Interviewer: The target is a peptidase M23 domain-containing protein from Halomonas, possibly just one domain of it.

Target sequence: MLIQAREGMPVKAVHAGRVVFADWMRGFGNLLILDHGDQVMTLHAHLQQFHVEVGQAVSGGDTIGTVGTSGGHESSALYFEVRRNGDPIDPQAWIARR

Starting nanobody: QVQLVESGGRLVQTGGSLRLSCAASGDSFTINTMGWFRQAPGKEREFVAAITWIRGRTYYADSVAGRFTISRDNAKNTVALQMNSLKPEDTAIYYCAALVMDDGGRITLYWGQGTQVTVSS

Computed backbone of the complex, before any changes:
Amino acid sequence: MLIQAREGMPVKAVHAGRVVFADWMRGFGNLLILDHGDQVMTLHAHLQQFHVEVGQAVSGGDTIGTVGTSGGHESSALYFEVRRNGDPIDPQAWIARR
Amino acid sequence: QVQLVESGGRLVQTGGSLRLSCAASGDSFTINTMGWFRQAPGKEREFVAAITWIRGRTYYADSVAGRFTISRDNAKNTVALQMNSLKPEDTAIYYCAALVMDDGGRITLYWGQGTQVTVSS
């Protein structure tokens, strides 16, 4: 899911979780992955900067990074994905249920 | 598919040391990060330590910093956790976790079945 935003805009955690990945990855650019328990993860790709590091716990609403264009030359946007048991699920359905 | 197999959990006395190991196996995968979590009875699973695969950067929970050391062997696709100065509050099931990318670029977080560590007084 692509969310339009200006480069440098804060990216916030949608739910409490823990950082399990915060580094560059081919195809994703700067990629941040949160583990939320209950076999749910959120992925945040093409970031400009990370504001958290692996192992750090976060609360819902915490700034975890900034929007960027890493891994592409298109207009800035956040790539956001929710996975349950490794399978992508509808992010809006998961967010609405919390 | 990637499988994680932990080993090394056992009963040890307070102040003792223990080394856990975890091996990743499977077909056509790239490890990005491996690490350890633990879960004590009646508590939520908590982060213990992690190491990034290419750069080798290490991260530790405050509760274990200075006592535990994570390391990796890239050739064997293994991660180890050296646990020193063990305390009763370190008693838990220790789970290996790996963030892995496959040839299609799919990213999956794999978990092991866990290995029991018990620290007696």

Designer: Every structure and effect discussed here is computed by a prediction model, not measured.

Interviewer: Numbering sequentially along each chain, the first variant combines T33N in CDR1 with T52S and I54R in CDR2. The binder's Thr33 only grazes the target's Val20 and Phe21, while Thr52 and Ile54 have no stable contact. How do these mutations alter the interaction?

Designer: The predicted interaction is enhanced, and this variant becomes the reference. Asn33 hydrogen-bonds to the backbone of Val20 and rests against Phe21. Ser52 and Arg54 just brush the target's Asp23 and Trp24, respectively. The new hydrogen bond is a plausible contributor, but the mutations arrive together, so none can take the credit.

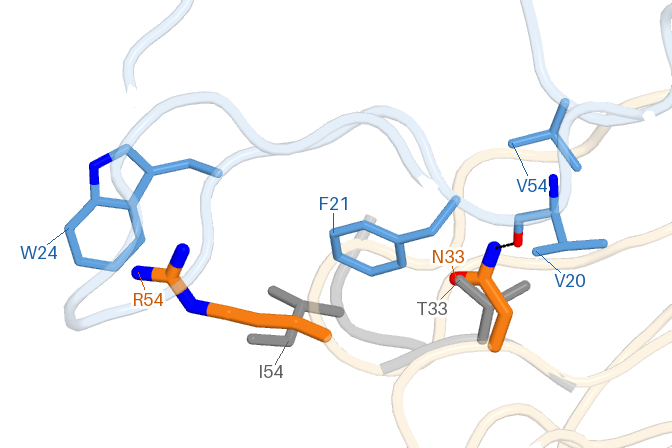
T33N and I54R near the target's Val20, Phe21, Trp24 and Val54, with old side chains in gray, new ones in orange and target residues in blue. Only one of the repeated predictions is pictured each time, with dashes for its possible hydrogen bonds; the text goes by what most predictions agree on, which may be fewer bonds.

Interviewer: Next come S52T, L99I and R106P. Ser52 brushes the target's Asp23. In CDR3, Leu99 lies against the target's Phe21 and Met41, and Arg106 leans on Gly86 and forms a salt bridge with Asp87. Your verdict?

Designer: Strongly detrimental in the prediction, so the reference stays. The model finds no reliable docking arrangement, leaving no contacts to read. Proline removes the charge and constrains the backbone, and isoleucine branches closer to the backbone than leucine. Either could disturb CDR3.

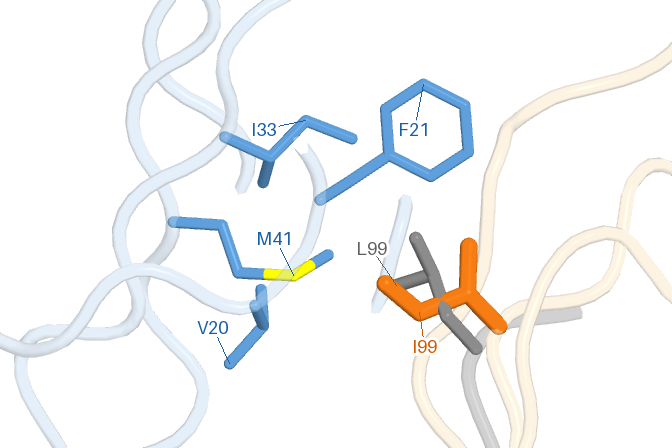
L99I with the target's Val20, Phe21, Ile33 and Met41.

Interviewer: In CDR1, Asn32 sits against the target's Phe21 and Met25. Is N32L an improvement over the reference?

Designer: Yes, a predicted improvement, and it is carried forward. Leu32 touches the same residues, and a hydrocarbon side chain probably suits these nonpolar partners better than an amide does. Elsewhere, the binder's Leu99 picks up Val20, while Asn33 loses Phe21 and Met101 loses Met25.

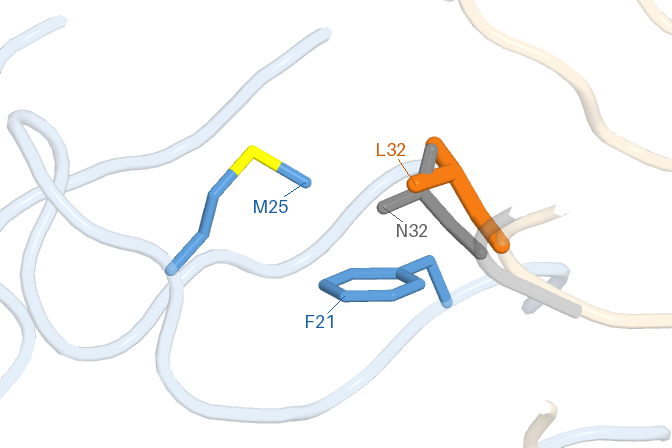
N32L beside the target's Phe21 and Met25.

Interviewer: Now L32E replaces that leucine against Phe21 and Met25. Should I prioritize it when choosing binders to make?

Designer: No, deprioritize it; predicted binding falls. Glu32 still reaches both residues, and the binder's Met101 regains Met25, though Leu99 loses Val20. Placing a carboxylate on a greasy patch likely costs it water without offering a charged partner. Asparagine, leucine and glutamate all meet the same neighbors here, so the difference seems to lie in their chemistry.

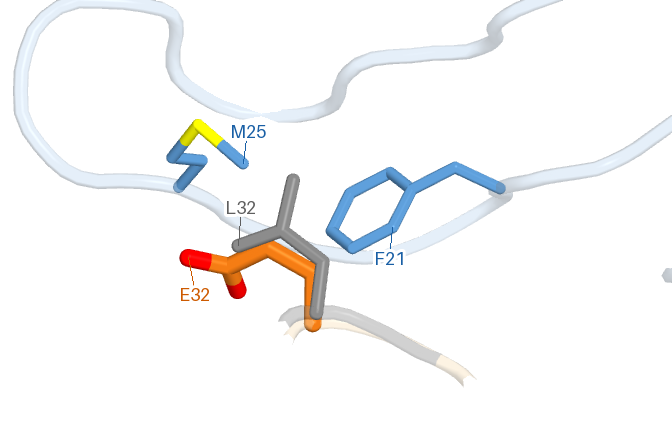
L32E beside the target's Phe21 and Met25.

Interviewer: The reference's Leu99 nestles among the target's Val20, Phe21 and Met41. Does L99W bind less well?

Designer: Yes, far less well by prediction, and no dependable placement of the binder emerges. Tryptophan is hydrophobic too, but its double ring may be too large for the space leucine fills.

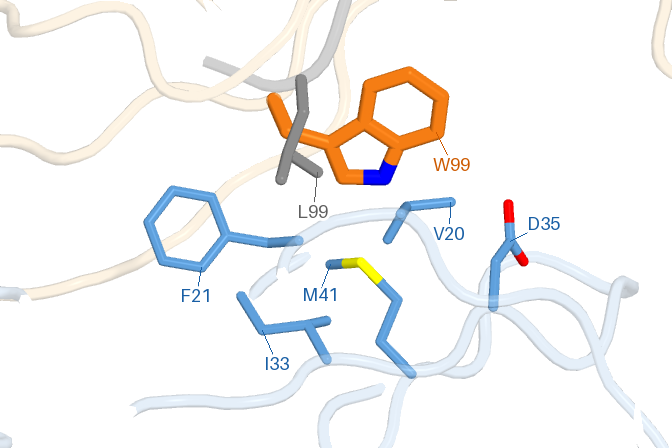
L99W with the target's Val20, Phe21, Ile33, Asp35 and Met41.

Interviewer: L99F puts a smaller ring in place of the same leucine. What does that do to the interaction?

Designer: The modelled interaction is greatly diminished. Phe99 keeps Val20, Phe21 and Met41 and even reaches the target's Ile33, but the binder's Leu109 comes away from Asp35. I infer that the ring fits only by displacing its surroundings. Leu99 stays, and both aromatic replacements suggest that shape matters here as well as hydrophobicity.

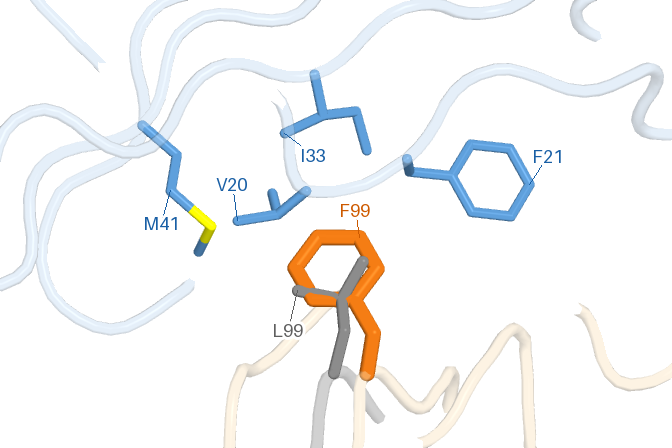
L99F with the target's Val20, Phe21, Ile33 and Met41.

Interviewer: Take Y59H, R106L and I107D together. Tyr59 in CDR2 lies along the target's Glu53 and Val54, Arg106 engages Gly86 and Asp87, and Ile107 rests on the target's Ile33. Verdict?

Designer: Heavily detrimental, as computed. His59 keeps only Val54. Leu106 moves onto the target's Ile33 and Leu43 and makes a backbone hydrogen bond to Arg83, while Asp107 merely skims Met41, Asn85 and Gly86. The binder's Gly105 loses its own backbone bond to Arg83, and Arg57 loses a salt bridge to Glu53, although Met101 gains Met25. CDR3 appears to rearrange, perhaps because a charge pair and a hydrophobic contact go at once, but I can't apportion the blame.

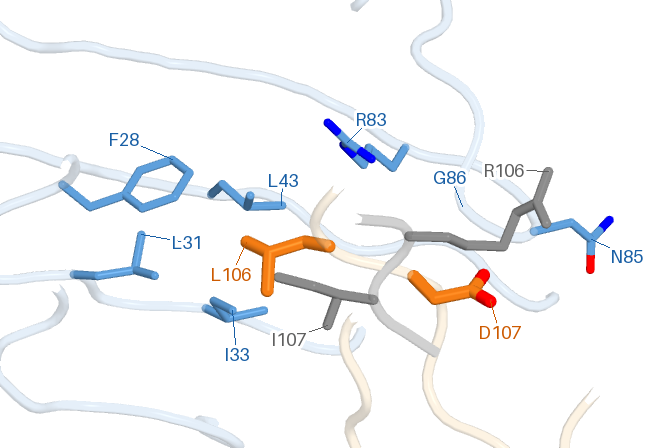
R106L and I107D with the target's Phe28, Leu31, Ile33, Leu43, Arg83, Asn85 and Gly86.

Interviewer: R106H alone changes the arginine that leans on Gly86 and pairs with Asp87. Is it an improvement?

Designer: No, the model makes it a step backward. His106 touches both target residues and hydrogen-bonds to Asp87, and the binder's Asn33 regains Phe21. Histidine is shorter and mostly uncharged, so its hydrogen bond is probably a poor substitute for the salt bridge.

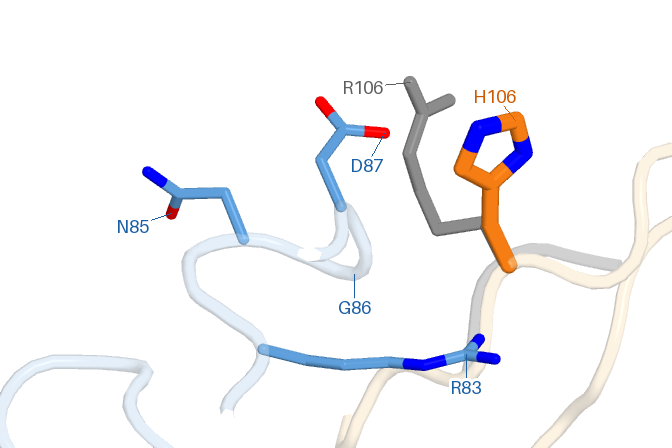
R106H with the target's Arg83, Asn85, Gly86 and Asp87.

Interviewer: Y59L changes only the tyrosine lying along the target's Glu53 and Val54. Should it be a priority?

Designer: No, expected binding drops sharply. Leu59 still meets both residues, while the binder's Arg57 loses its salt bridge to Glu53 and Met101 gains Met25. Those shifts hardly explain so large a drop. Tyrosine's broad, flat ring may cover this loop in a way leucine cannot.

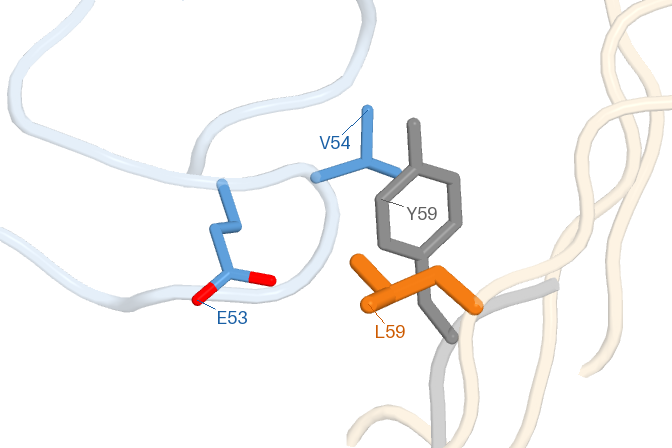
Y59L beside the target's Glu53 and Val54.

Interviewer: Leu109 in CDR3 sits against the target's Asp35. Does L109Y bind less well than the reference?

Designer: Yes, it is predicted to bind less well. Tyr109 keeps Asp35 and adds Val20, so the contacts alone don't account for the decline. The ring might crowd a spot beside Val20, which the binder's Leu99 already touches.

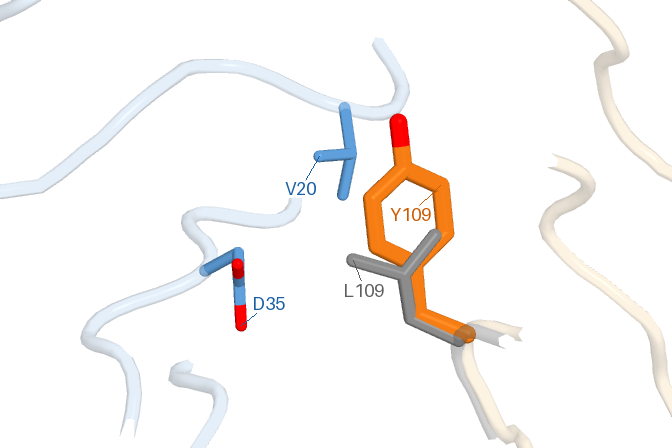
L109Y beside the target's Val20 and Asp35.

Interviewer: Arg57 in CDR2 forms a salt bridge with the target's Glu53. How does R57H alter the interaction?

Designer: It leaves the predicted interaction about the same, and the reference keeps arginine. His57 makes no lasting contact, so this salt bridge seems dispensable, perhaps because it is exposed to water. That also makes its loss an unlikely explanation for the Y59L result.

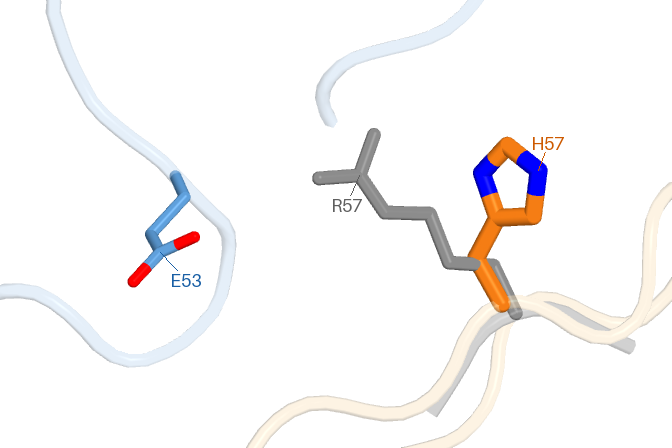
R57H near the target's Glu53.

Interviewer: Back at Leu109, against the target's Asp35, what is the verdict on L109H?

Designer: Detrimental, according to the model. His109 hydrogen-bonds to Asp35 and contacts Val20, while the binder's Arg57 lets go of Glu53. A polar partner for aspartate sounds attractive, yet both rings tried here fare worse than leucine. My inference is that the site prefers an aliphatic shape.

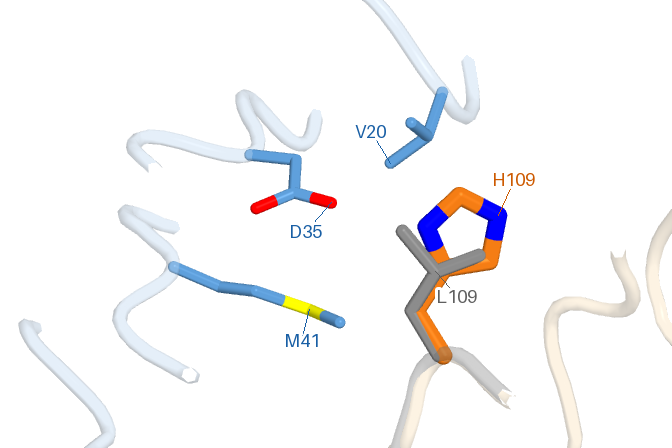
L109H with the target's Val20, Asp35 and Met41.

Interviewer: Thr108 in CDR3 makes only glancing contact with the target's Met41 and Gly86. Is T108I an improvement?

Designer: Yes, predicted binding improves, and this becomes the reference. Ile108 touches those residues just as lightly. The binder's Met101 regains Met25, but that also happens in variants that fare worse, so the contacts leave the gain unexplained. Isoleucine keeps threonine's branching while replacing its hydroxyl with hydrocarbon, which may steady the loop or suit the nearby methionine.

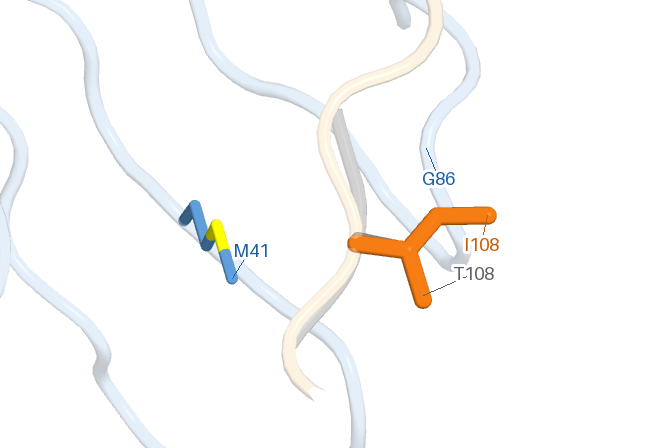
T108I near the target's Met41 and Gly86.

Interviewer: Gly105 in CDR3 makes a backbone hydrogen bond to the target's Arg83. Should I prioritize G105A?

Designer: No, computed binding falls steeply, and the model can no longer place the binder with confidence. Glycine allows close approaches and backbone angles that other residues resist, so even a methyl group may be too much here.

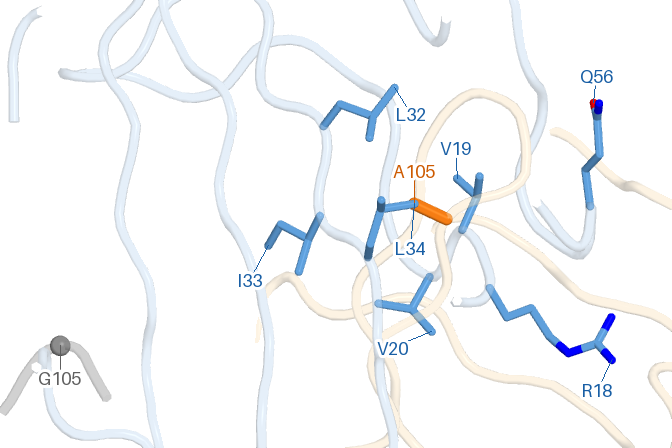
G105A laid onto the reference's pose, with the target's Arg18, Val19, Val20, Leu32, Ile33, Leu34 and Gln56.

Interviewer: G105M gives that same glycine, bonded to Arg83, a long, flexible side chain. Does it bind less well?

Designer: Yes, much less well in the prediction, again without a trustworthy bound structure. Since small and long side chains both fare badly, the loop probably depends on glycine itself, whether for room or for conformation.

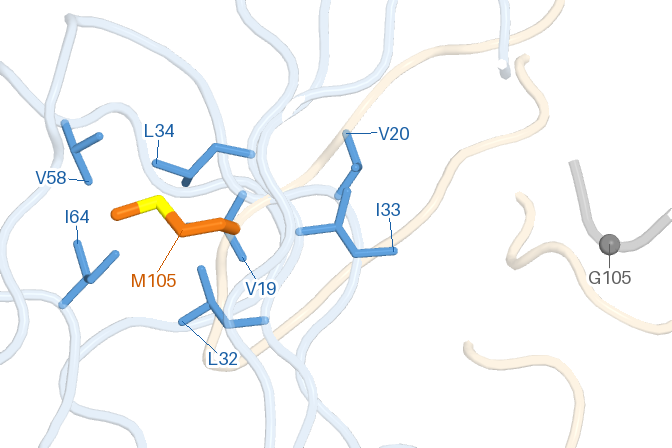
G105M laid onto the reference's pose, with the target's Val19, Val20, Leu32, Ile33, Leu34, Val58 and Ile64.

Interviewer: Consider N33S, M101Q and D103P together. The binder's Asn33 hydrogen-bonds to the backbone of the target's Val20, Met101 lies against Met25, and Asp103 has no regular partner. How does the interaction change?

Designer: The predicted interaction is diminished, so the reference stands. Ser33 only grazes Val20 and Phe21, Gln101 hardly reaches Met25, and Pro103 remains unengaged. The binder's Arg54 loses a salt bridge to Asp23 that it makes in the reference, and Tyr59 slips off Glu53, while Arg106 settles against Asp87. Serine may be too short for the hydrogen bond and glutamine too polar for Met25, but neither is tested alone.

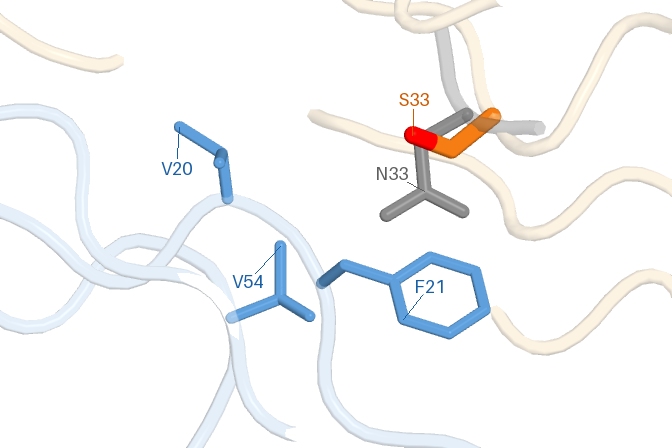
N33S with the target's Val20, Phe21 and Val54.

Interviewer: Which design comes out best overall?

Designer: The one carrying N32L, T33N, T52S, I54R and T108I. It is predicted to bind far better than the starting nanobody, with a confidently modelled interface.

Final sequence: QVQLVESGGRLVQTGGSLRLSCAASGDSFTILNMGWFRQAPGKEREFVAAISWRRGRTYYADSVAGRFTISRDNAKNTVALQMNSLKPEDTAIYYCAALVMDDGGRIILYWGQGTQVTVSS

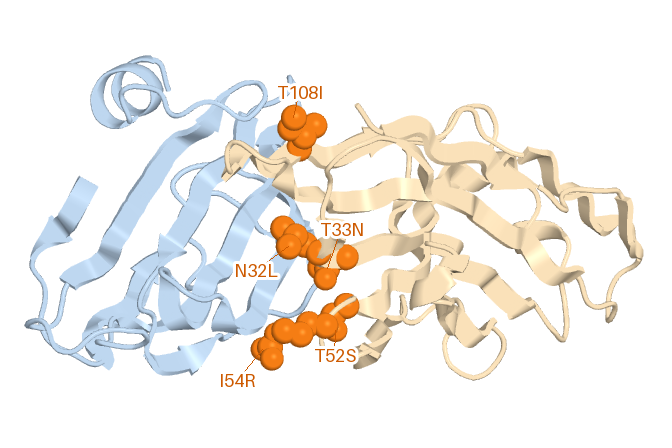
The final complex, with the target in pale blue, the binder in pale orange and side chains that differ from the start as orange spheres.

Interviewer: What does this target want from a binder?

Designer: The predictions favor well-fitted nonpolar side chains on its strands: the binder's Leu32 against Phe21 and Met25, and Leu99 among Val20, Phe21 and Met41. They also favor Gly105 for its backbone bond to Arg83, a positive Arg106 for Asp87, the Tyr59 ring over Glu53 and Val54, leucine at 109 beside Asp35, and isoleucine over threonine at 108.

Other contacts are present but not tested singly. The binder's Asn33 bonds to the Val20 backbone, Arg54 and Arg55 pair with Asp23, Met101 meets Met25, Ile107 meets the target's Ile33, and the framework's Phe37 and Phe47 lie against Arg18.

The predictions argue against a negative charge at binder position 32, rings at 99 or 109, a side chain at 105, and giving up Tyr59 or Arg106, whereas Arg57 appears replaceable. An extra contact helps little in these models unless the side chain's shape and chemistry fit the site.